The target is a penicillinase repressor from Floricoccus, or possibly one domain of it. The binder, a 124-residue nanobody, was modelled against a site made of short strands, their neighbouring loops and some helical surface.

Target sequence: MQKINPKELEILDILWNKAVPMTSKDILEADSNLVMSTIQSTLKKLLKKELVVVDGITYSGTVLTRTYVPTLSQEEFVLNQYKGLDAKNLVSLLIANTDESNRKATISEIDKIVKEAKKSL

Starting nanobody: QVQLQESGGGLVQAGDSLRLSCAASGRTLSINFMGWFRQAPGKEREFVAGIFRVVGSTHYADFVKGRFTISRDNVKNTVYLQMNSLKPEDTAVYYCAAIRRGPYSEYEEDYDYWGQGTQVTVSS

This is the structural model for those sequences.
Amino acid sequence: MQKINPKELEILDILWNKAVPMTSKDILEADSNLVMSTIQSTLKKLLKKELVVVDGITYSGTVLTRTYVPTLSQEEFVLNQYKGLDAKNLVSLLIANTDESNRKATISEIDKIVKEAKKSL
Amino acid sequence: QVQLQESGGGLVQAGDSLRLSCAASGRTLSINFMGWFRQAPGKEREFVAGIFRVVGSTHYADFVKGRFTISRDNVKNTVYLQMNSLKPEDTAVYYCAAIRRGPYSEYEEDYDYWGQGTQVTVSS
């Protein structure tokens, strides 16, 4: 289990929720409780842990700056952090916690995934 | 630990379209970035396009000029290269390649996994 401090998890959560490459300024704008020096030092730690990588370089105003992306989805991160998750229990909980208006679509998507997986049996 | 298999190559005429596929199997969650290189006879391998697995951010070589589009099907662990408005100079062997936990790169030495290649031939 890789040790993740709370600031690292805050920044990962922003990256997962926004789901686009983000600069440090983009991260700052997404969370009023963060400051730039903390964001930059935390990104450095996430880079070292290979939980984030540089996507590219872009202009922020007149300054070249890096964009960042996570290397794992939130779901992949959770699966790496916890051994012994029961697939049946997890799927049941995900379906049960889906809003009623979205439940049919969620079940359809899960069914599609199961059908694709059966092709490799 | 990861196997990459290209398909979809062939002989087409200038102006035609062709869609390449690269299916990944094995420990595919270890892949951060998948892309395409090409190698024309007598030339070095050159980057064509690539896509990040998680966010889906895409990168293209300058010579593509919007003619090619890379996309991904996360359920099938497959990356596609849609090649439109093909020209004779696009003739090459096209290779699928992947980077484990590294950043985007246009340099072939940074890629950990390679497919066998698929021939694309564009006649005038």

Numbering runs sequentially along each chain, not by an antibody scheme. At the outset, the binder's CDR2 lay across the target's Pro21, Val53, Asp55 and Val69 to Ser73, with further contacts reaching the target's Glu50, Glu76 and Glu116. All structures and changes in binding were computed, and none was measured. Each variant was built on the best design so far, the baseline, and compared with it.

The first mutation, F52L, replaced a CDR2 ring that rested on the target's Val53, Asp55 and Val69. Weaker binding was computed for it. No reliable pose emerged, and the shorter leucine probably could not span the same surface.

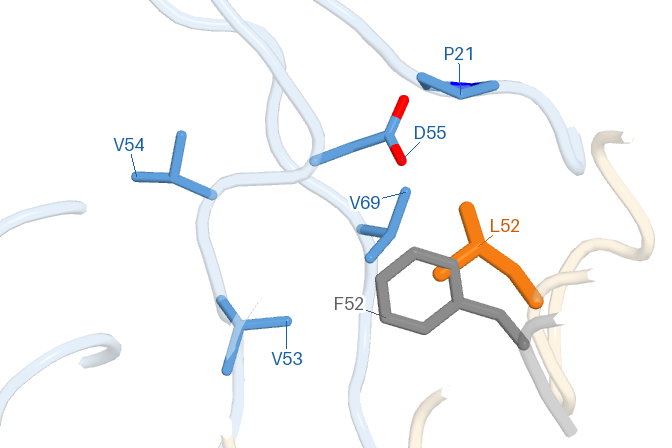
F52L beside the target's Val53, Asp55 and Val69, with the old side chain gray, the new one orange and target residues blue. Each close-up shows one of several predicted models, with close polar atoms joined by dashes; the text counts only contacts that most of the models share.

S57G removed a CDR2 side chain that touched the target's Pro21 and hydrogen-bonded to its Asp55. Following this mutation, the binder was expected to bind far less tightly. Its placement became uncertain, perhaps because glycine both gave up those contacts and loosened the loop.

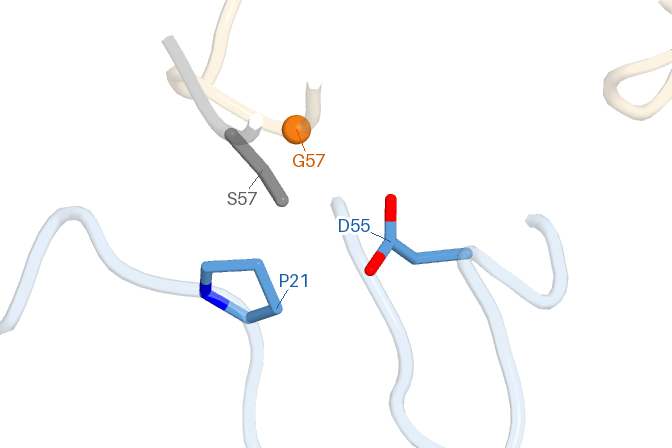
S57G with the target's Pro21 and Asp55.

V54Y changed a CDR2 valine nestled against the target's Thr71, Leu72 and Ser73. Predicted binding went down. The model settled on no clear arrangement, suggesting that tyrosine was too bulky for this spot.

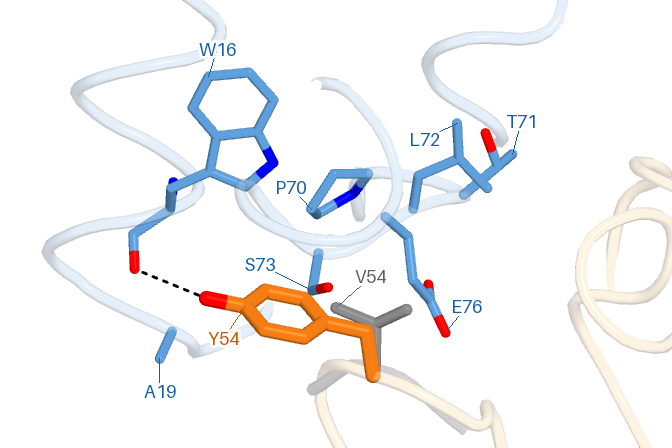
V54Y with the target's Pro70 to Ser73 and Glu76.

N32Q lengthened a CDR1 side chain that only grazed the target's Val53, Pro70 and Thr71. The modelled interaction was essentially undisturbed. Gln32 leaned on the target's Thr71, and the binder's Arg101 gained a salt bridge to the target's Glu50, but this brought no clear benefit and the baseline stayed.

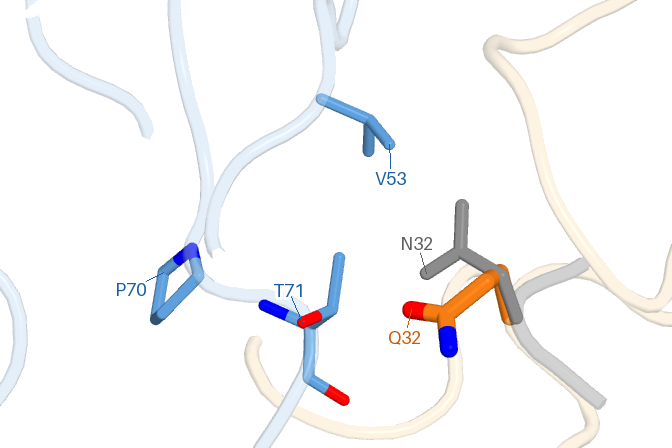
N32Q with the target's Val53, Pro70 and Thr71.

I31T altered a CDR1 residue with no lasting contact with the target. The computation gave tighter binding, and this variant became the baseline. Thr31 made no steady contact either, so the contacts did not explain the gain.

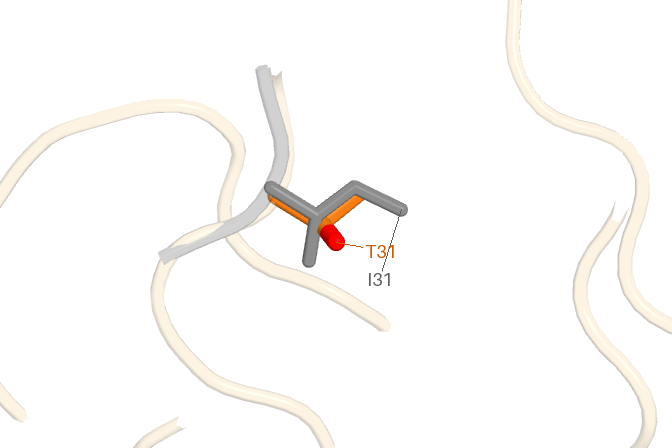
I31T, with no target residue close enough to be drawn.

H59Y replaced a CDR2 histidine that lay against the target's Asp55 and hydrogen-bonded to both its side chain and its backbone. With this mutation, the binder was predicted to hold the target much less tightly. No dependable pose was found, and the longer tyrosine may have crowded the aspartate.

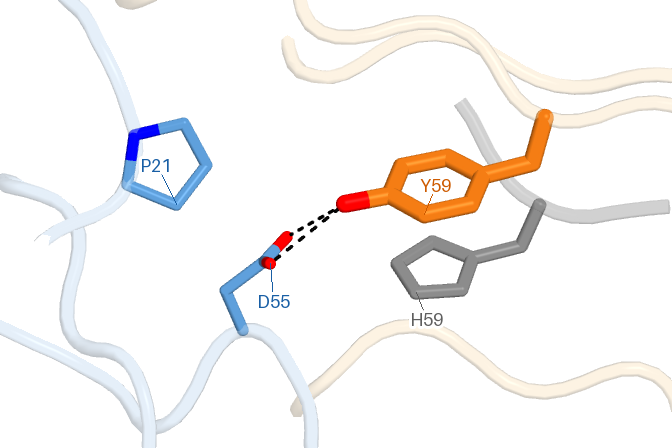
H59Y with the target's Pro21 and Asp55.

The next variant combined S57T and P103V. The binder's Ser57 contacted the target's Pro21 and Asp55, while Pro103 in CDR3 just brushed the target's Val53 and Val54. Computed binding fell sharply. The complex could not be modelled with confidence, and the effects of the two branched side chains could not be separated.

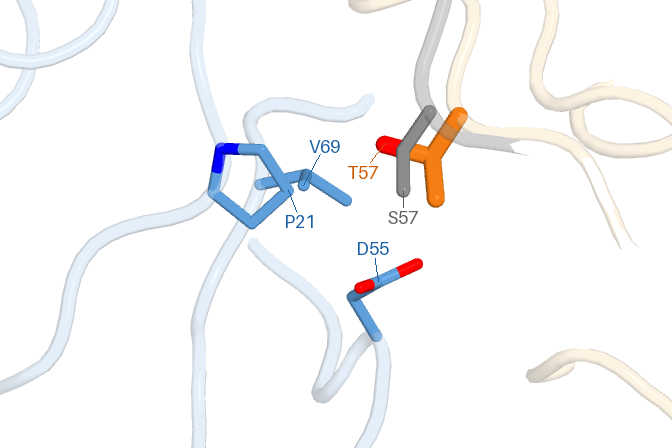
S57T with the target's Pro21, Asp55 and Val69.

G102I added a side chain where CDR3 had only skimmed the target's Val53. The predicted interaction was badly undermined. No convincing pose remained, possibly because the loop needed a backbone shape or a close approach that glycine permits.

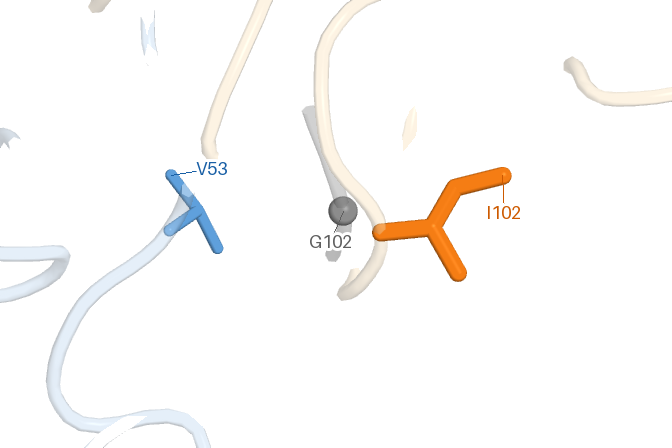
G102I with the target's Val53.

S57G was then tried on the baseline carrying Thr31, again removing the serine that met the target's Pro21 and Asp55. Far weaker binding was computed. The pose was once more unresolved, so Thr31 apparently did not compensate.

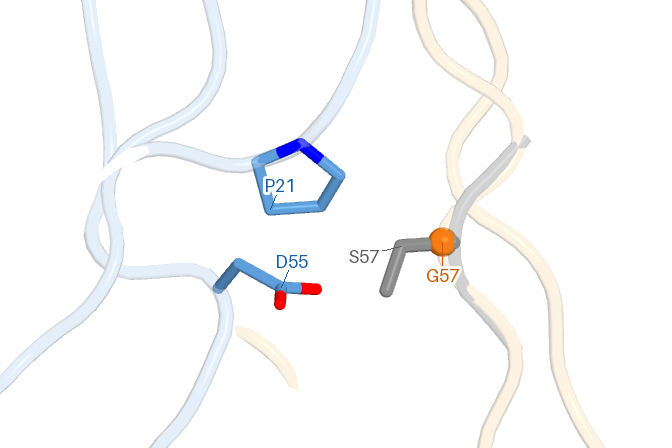
S57G with the target's Pro21 and Asp55.

P103I replaced the CDR3 proline lying lightly against the target's Val53 and Val54. Afterwards, the binder was expected to bind much less tightly. It had no well-defined placement. Since proline had touched so little, its value may have lain in restraining the backbone.

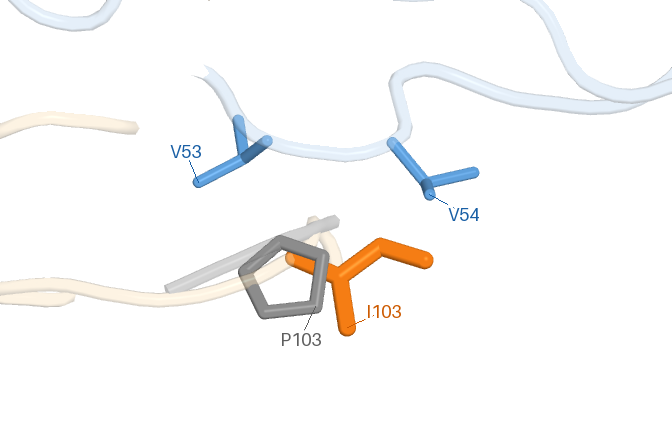
P103I with the target's Val53 and Val54.

F52R and R101Y were made together. The binder's Phe52 covered the target's Val53, Asp55 and Val69, and Arg101 in CDR3 lay against the target's Glu50 in a salt bridge. Predicted binding went up, and both mutations entered the baseline.

Arg52 still reached the target's Asp55 and Val69, adding a salt bridge to the aspartate and a hydrogen bond to its backbone. Tyr101 hydrogen-bonded to the backbone of the target's Leu47 and Val52 and rested on its Glu50, Val52, Val53 and Thr71. Nearby, the binder's Arg100 took over the salt bridge to the target's Glu50, Pro103 settled on the target's Val54, and Tyr104 paired backbone to backbone with the target's Asp55.

In exchange, the binder's Ser57 lost its hydrogen bond to that aspartate, His59 lost its bond to the aspartate's backbone, and Val55 left the target's Val20. Closer engagement of CDR3 probably outweighed these losses, though neither mutation could be credited alone.

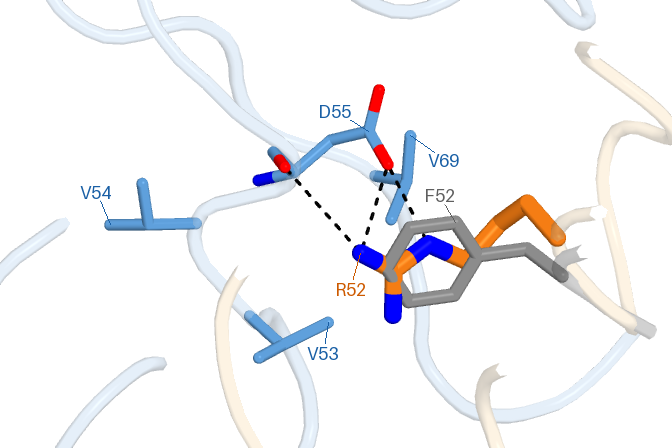
F52R with the target's Val53, Val54, Asp55 and Val69.

P103D put an acid in place of the binder's proline, which now sat on the target's Val54. The modelled interaction was severely weakened. No trustworthy pose resulted. Besides freeing the backbone, aspartate may have been repelled by the target's Asp55.

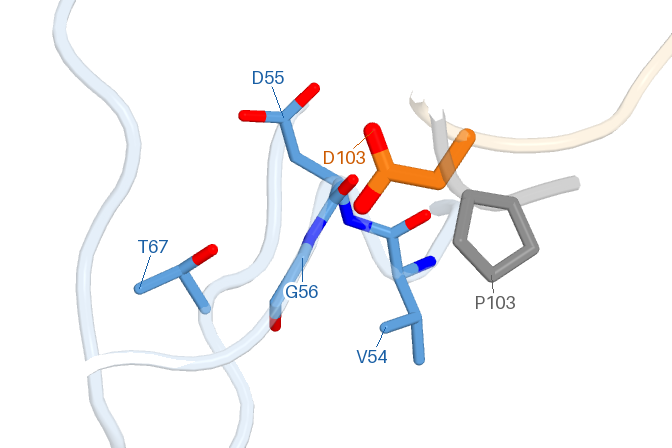
P103D laid onto the earlier design's pose, with the target's Val54, Asp55 and Gly56.

Y104R replaced a CDR3 tyrosine that lay over the target's Asp55 and Gly56 and shared a backbone hydrogen bond with the aspartate. Tighter binding was computed, and Arg104 was carried forward. It kept the backbone bond and the packing on the target's Asp55 and added a salt bridge to it, while the binder's Val54 gained contact with the target's Pro70. A positive charge likely suited this acidic spot.

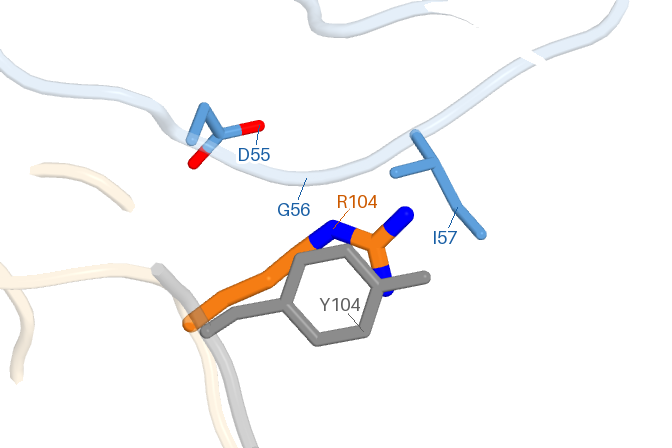
Y104R with the target's Asp55, Gly56 and Ile57.

P103V was next made by itself, at a point where the binder's proline only grazed the target's Val53, Val54 and Asp55. This binder was predicted to bind far less tightly. Its position was uncertain, again consistent with a loop that depended on proline's ring.

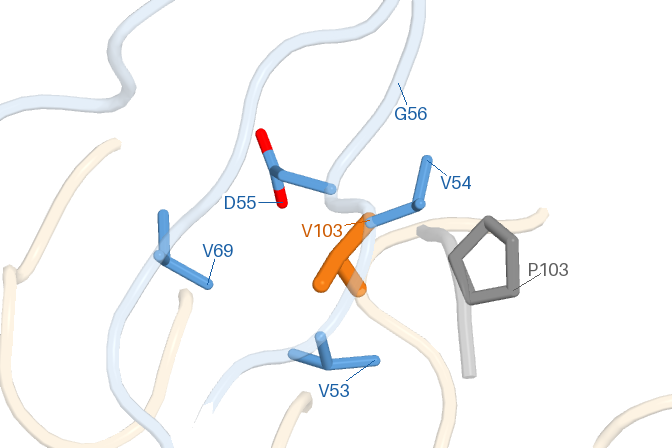
P103V laid onto the earlier design's pose, with the target's Val53 to Gly56.

R104K exchanged the binder's arginine, which held the target's Asp55 through packing, a backbone bond and a salt bridge. Computed binding stayed about level, and arginine was retained. Lysine kept the packing and the backbone bond but not the salt bridge, so a nearby positive charge may have been enough.

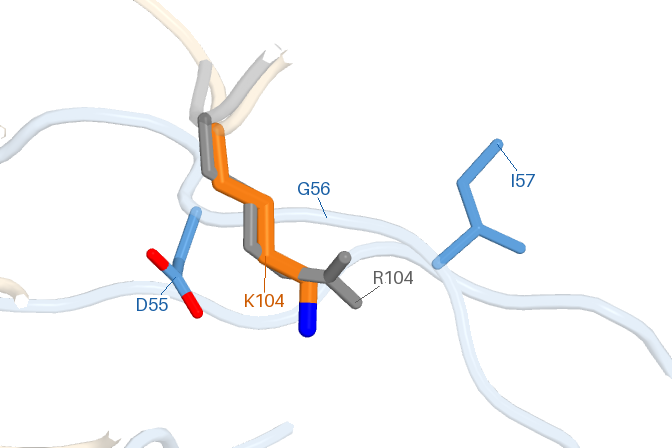
R104K with the target's Asp55, Gly56 and Ile57.

R53N was paired with R104Y. Arg53 in CDR2 hydrogen-bonded to the backbone of the target's Thr71 and formed a salt bridge with its Glu76, while the binder's Arg104 gripped the target's Asp55. The predicted interaction was greatly undermined.

Asn53 hardly reached the target's Thr71. Tyr104 kept the backbone bond and lay over the target's Asp55 and Gly56 without a salt bridge, and the binder's Val54 lost the target's Pro70. Tyrosine had already fared worse than arginine at 104, and losing Arg53 probably deepened the drop, although R53N was not tested alone.

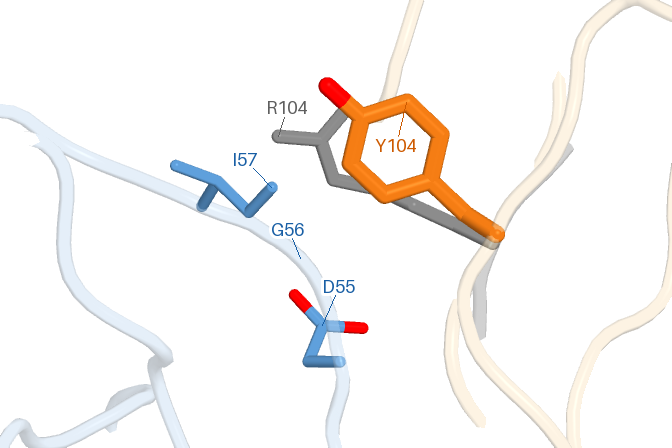
R104Y with the target's Asp55, Gly56 and Ile57.

P103G removed the binder's proline ring from the edge of the target's Val53, Val54 and Asp55. The computation gave much weaker binding. Gly103 made no steady contact. The binder's Ser57 and His59 hydrogen-bonded to the target's Asp55 again, but its Arg52 left the target's Val69, Arg100 lost the target's Glu50, and Tyr101 lost its bond to the target's Leu47. A more flexible CDR3 seemed to have slipped.

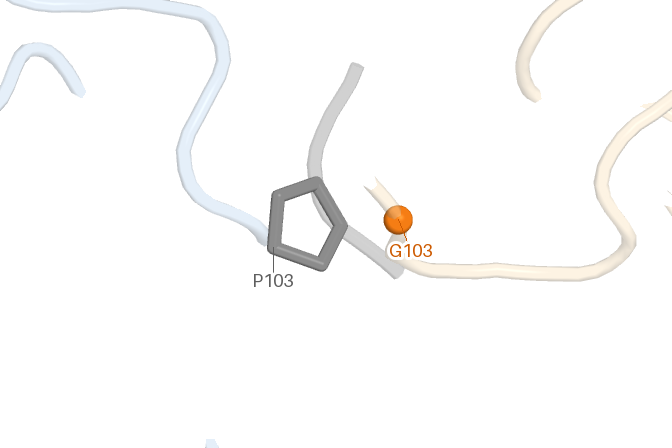
P103G with the old binder laid onto the new pose and no target residue close enough to be drawn.

P103A put a small side chain in place of the same lightly touching proline. Following it, the binder was expected to bind much less tightly. Ala103 formed a backbone hydrogen bond with the target's Val54, but the binder's Arg100 lost the target's Glu50, and Tyr101 lost its bonds to the target's Leu47 and Val52. Large, small and charged replacements had all fared poorly, suggesting that proline held its neighbours in position.

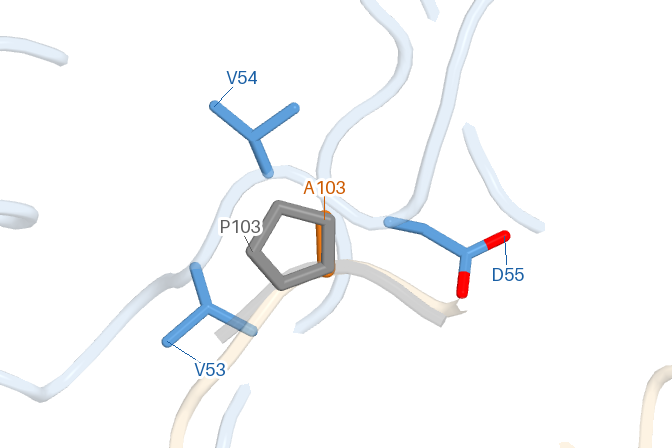
P103A with the target's Val53, Val54 and Asp55.

The best design overall carried I31T, F52R, R101Y and Y104R. It was predicted to bind far better than the starting nanobody, with a confidently modelled interface.

Final sequence: QVQLQESGGGLVQAGDSLRLSCAASGRTLSTNFMGWFRQAPGKEREFVAGIRRVVGSTHYADFVKGRFTISRDNVKNTVYLQMNSLKPEDTAVYYCAAIRYGPRSEYEEDYDYWGQGTQVTVSS

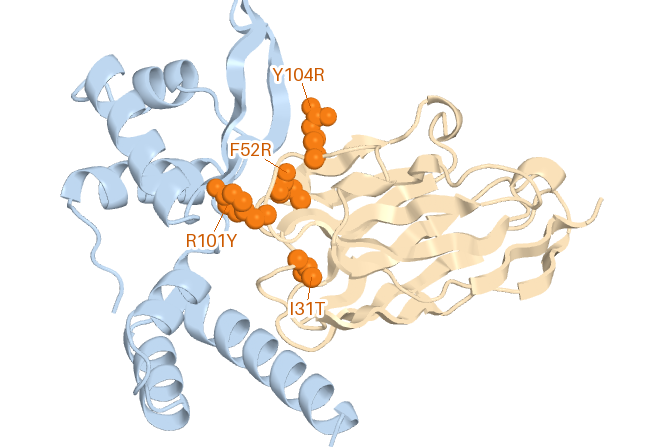
The whole final complex, with the target pale blue, the binder pale orange and side chains that differ from the start as orange spheres.

For this target, the predictions favored positive charge facing its acidic residues: the binder's Arg52 and an arginine or lysine at 104 beside the target's Asp55, Arg53 toward its Glu76, and Arg100 toward its Glu50. The binder's Tyr101 offered a ring for the target's Val53 and Thr71 and hydrogen bonds to its exposed backbone, although it was only tested together with Arg52. Compact valines at binder positions 54 and 55 covered the target's Pro21 and Val69 to Ser73, and threonine was preferred to isoleucine at 31 for no visible reason.

The predictions also favored keeping the binder's Ser57, Gly102 and especially Pro103, probably for loop shape as much as for contact. They argued against leucine at 52, tyrosine at 54 or 59, and every tested replacement of that proline.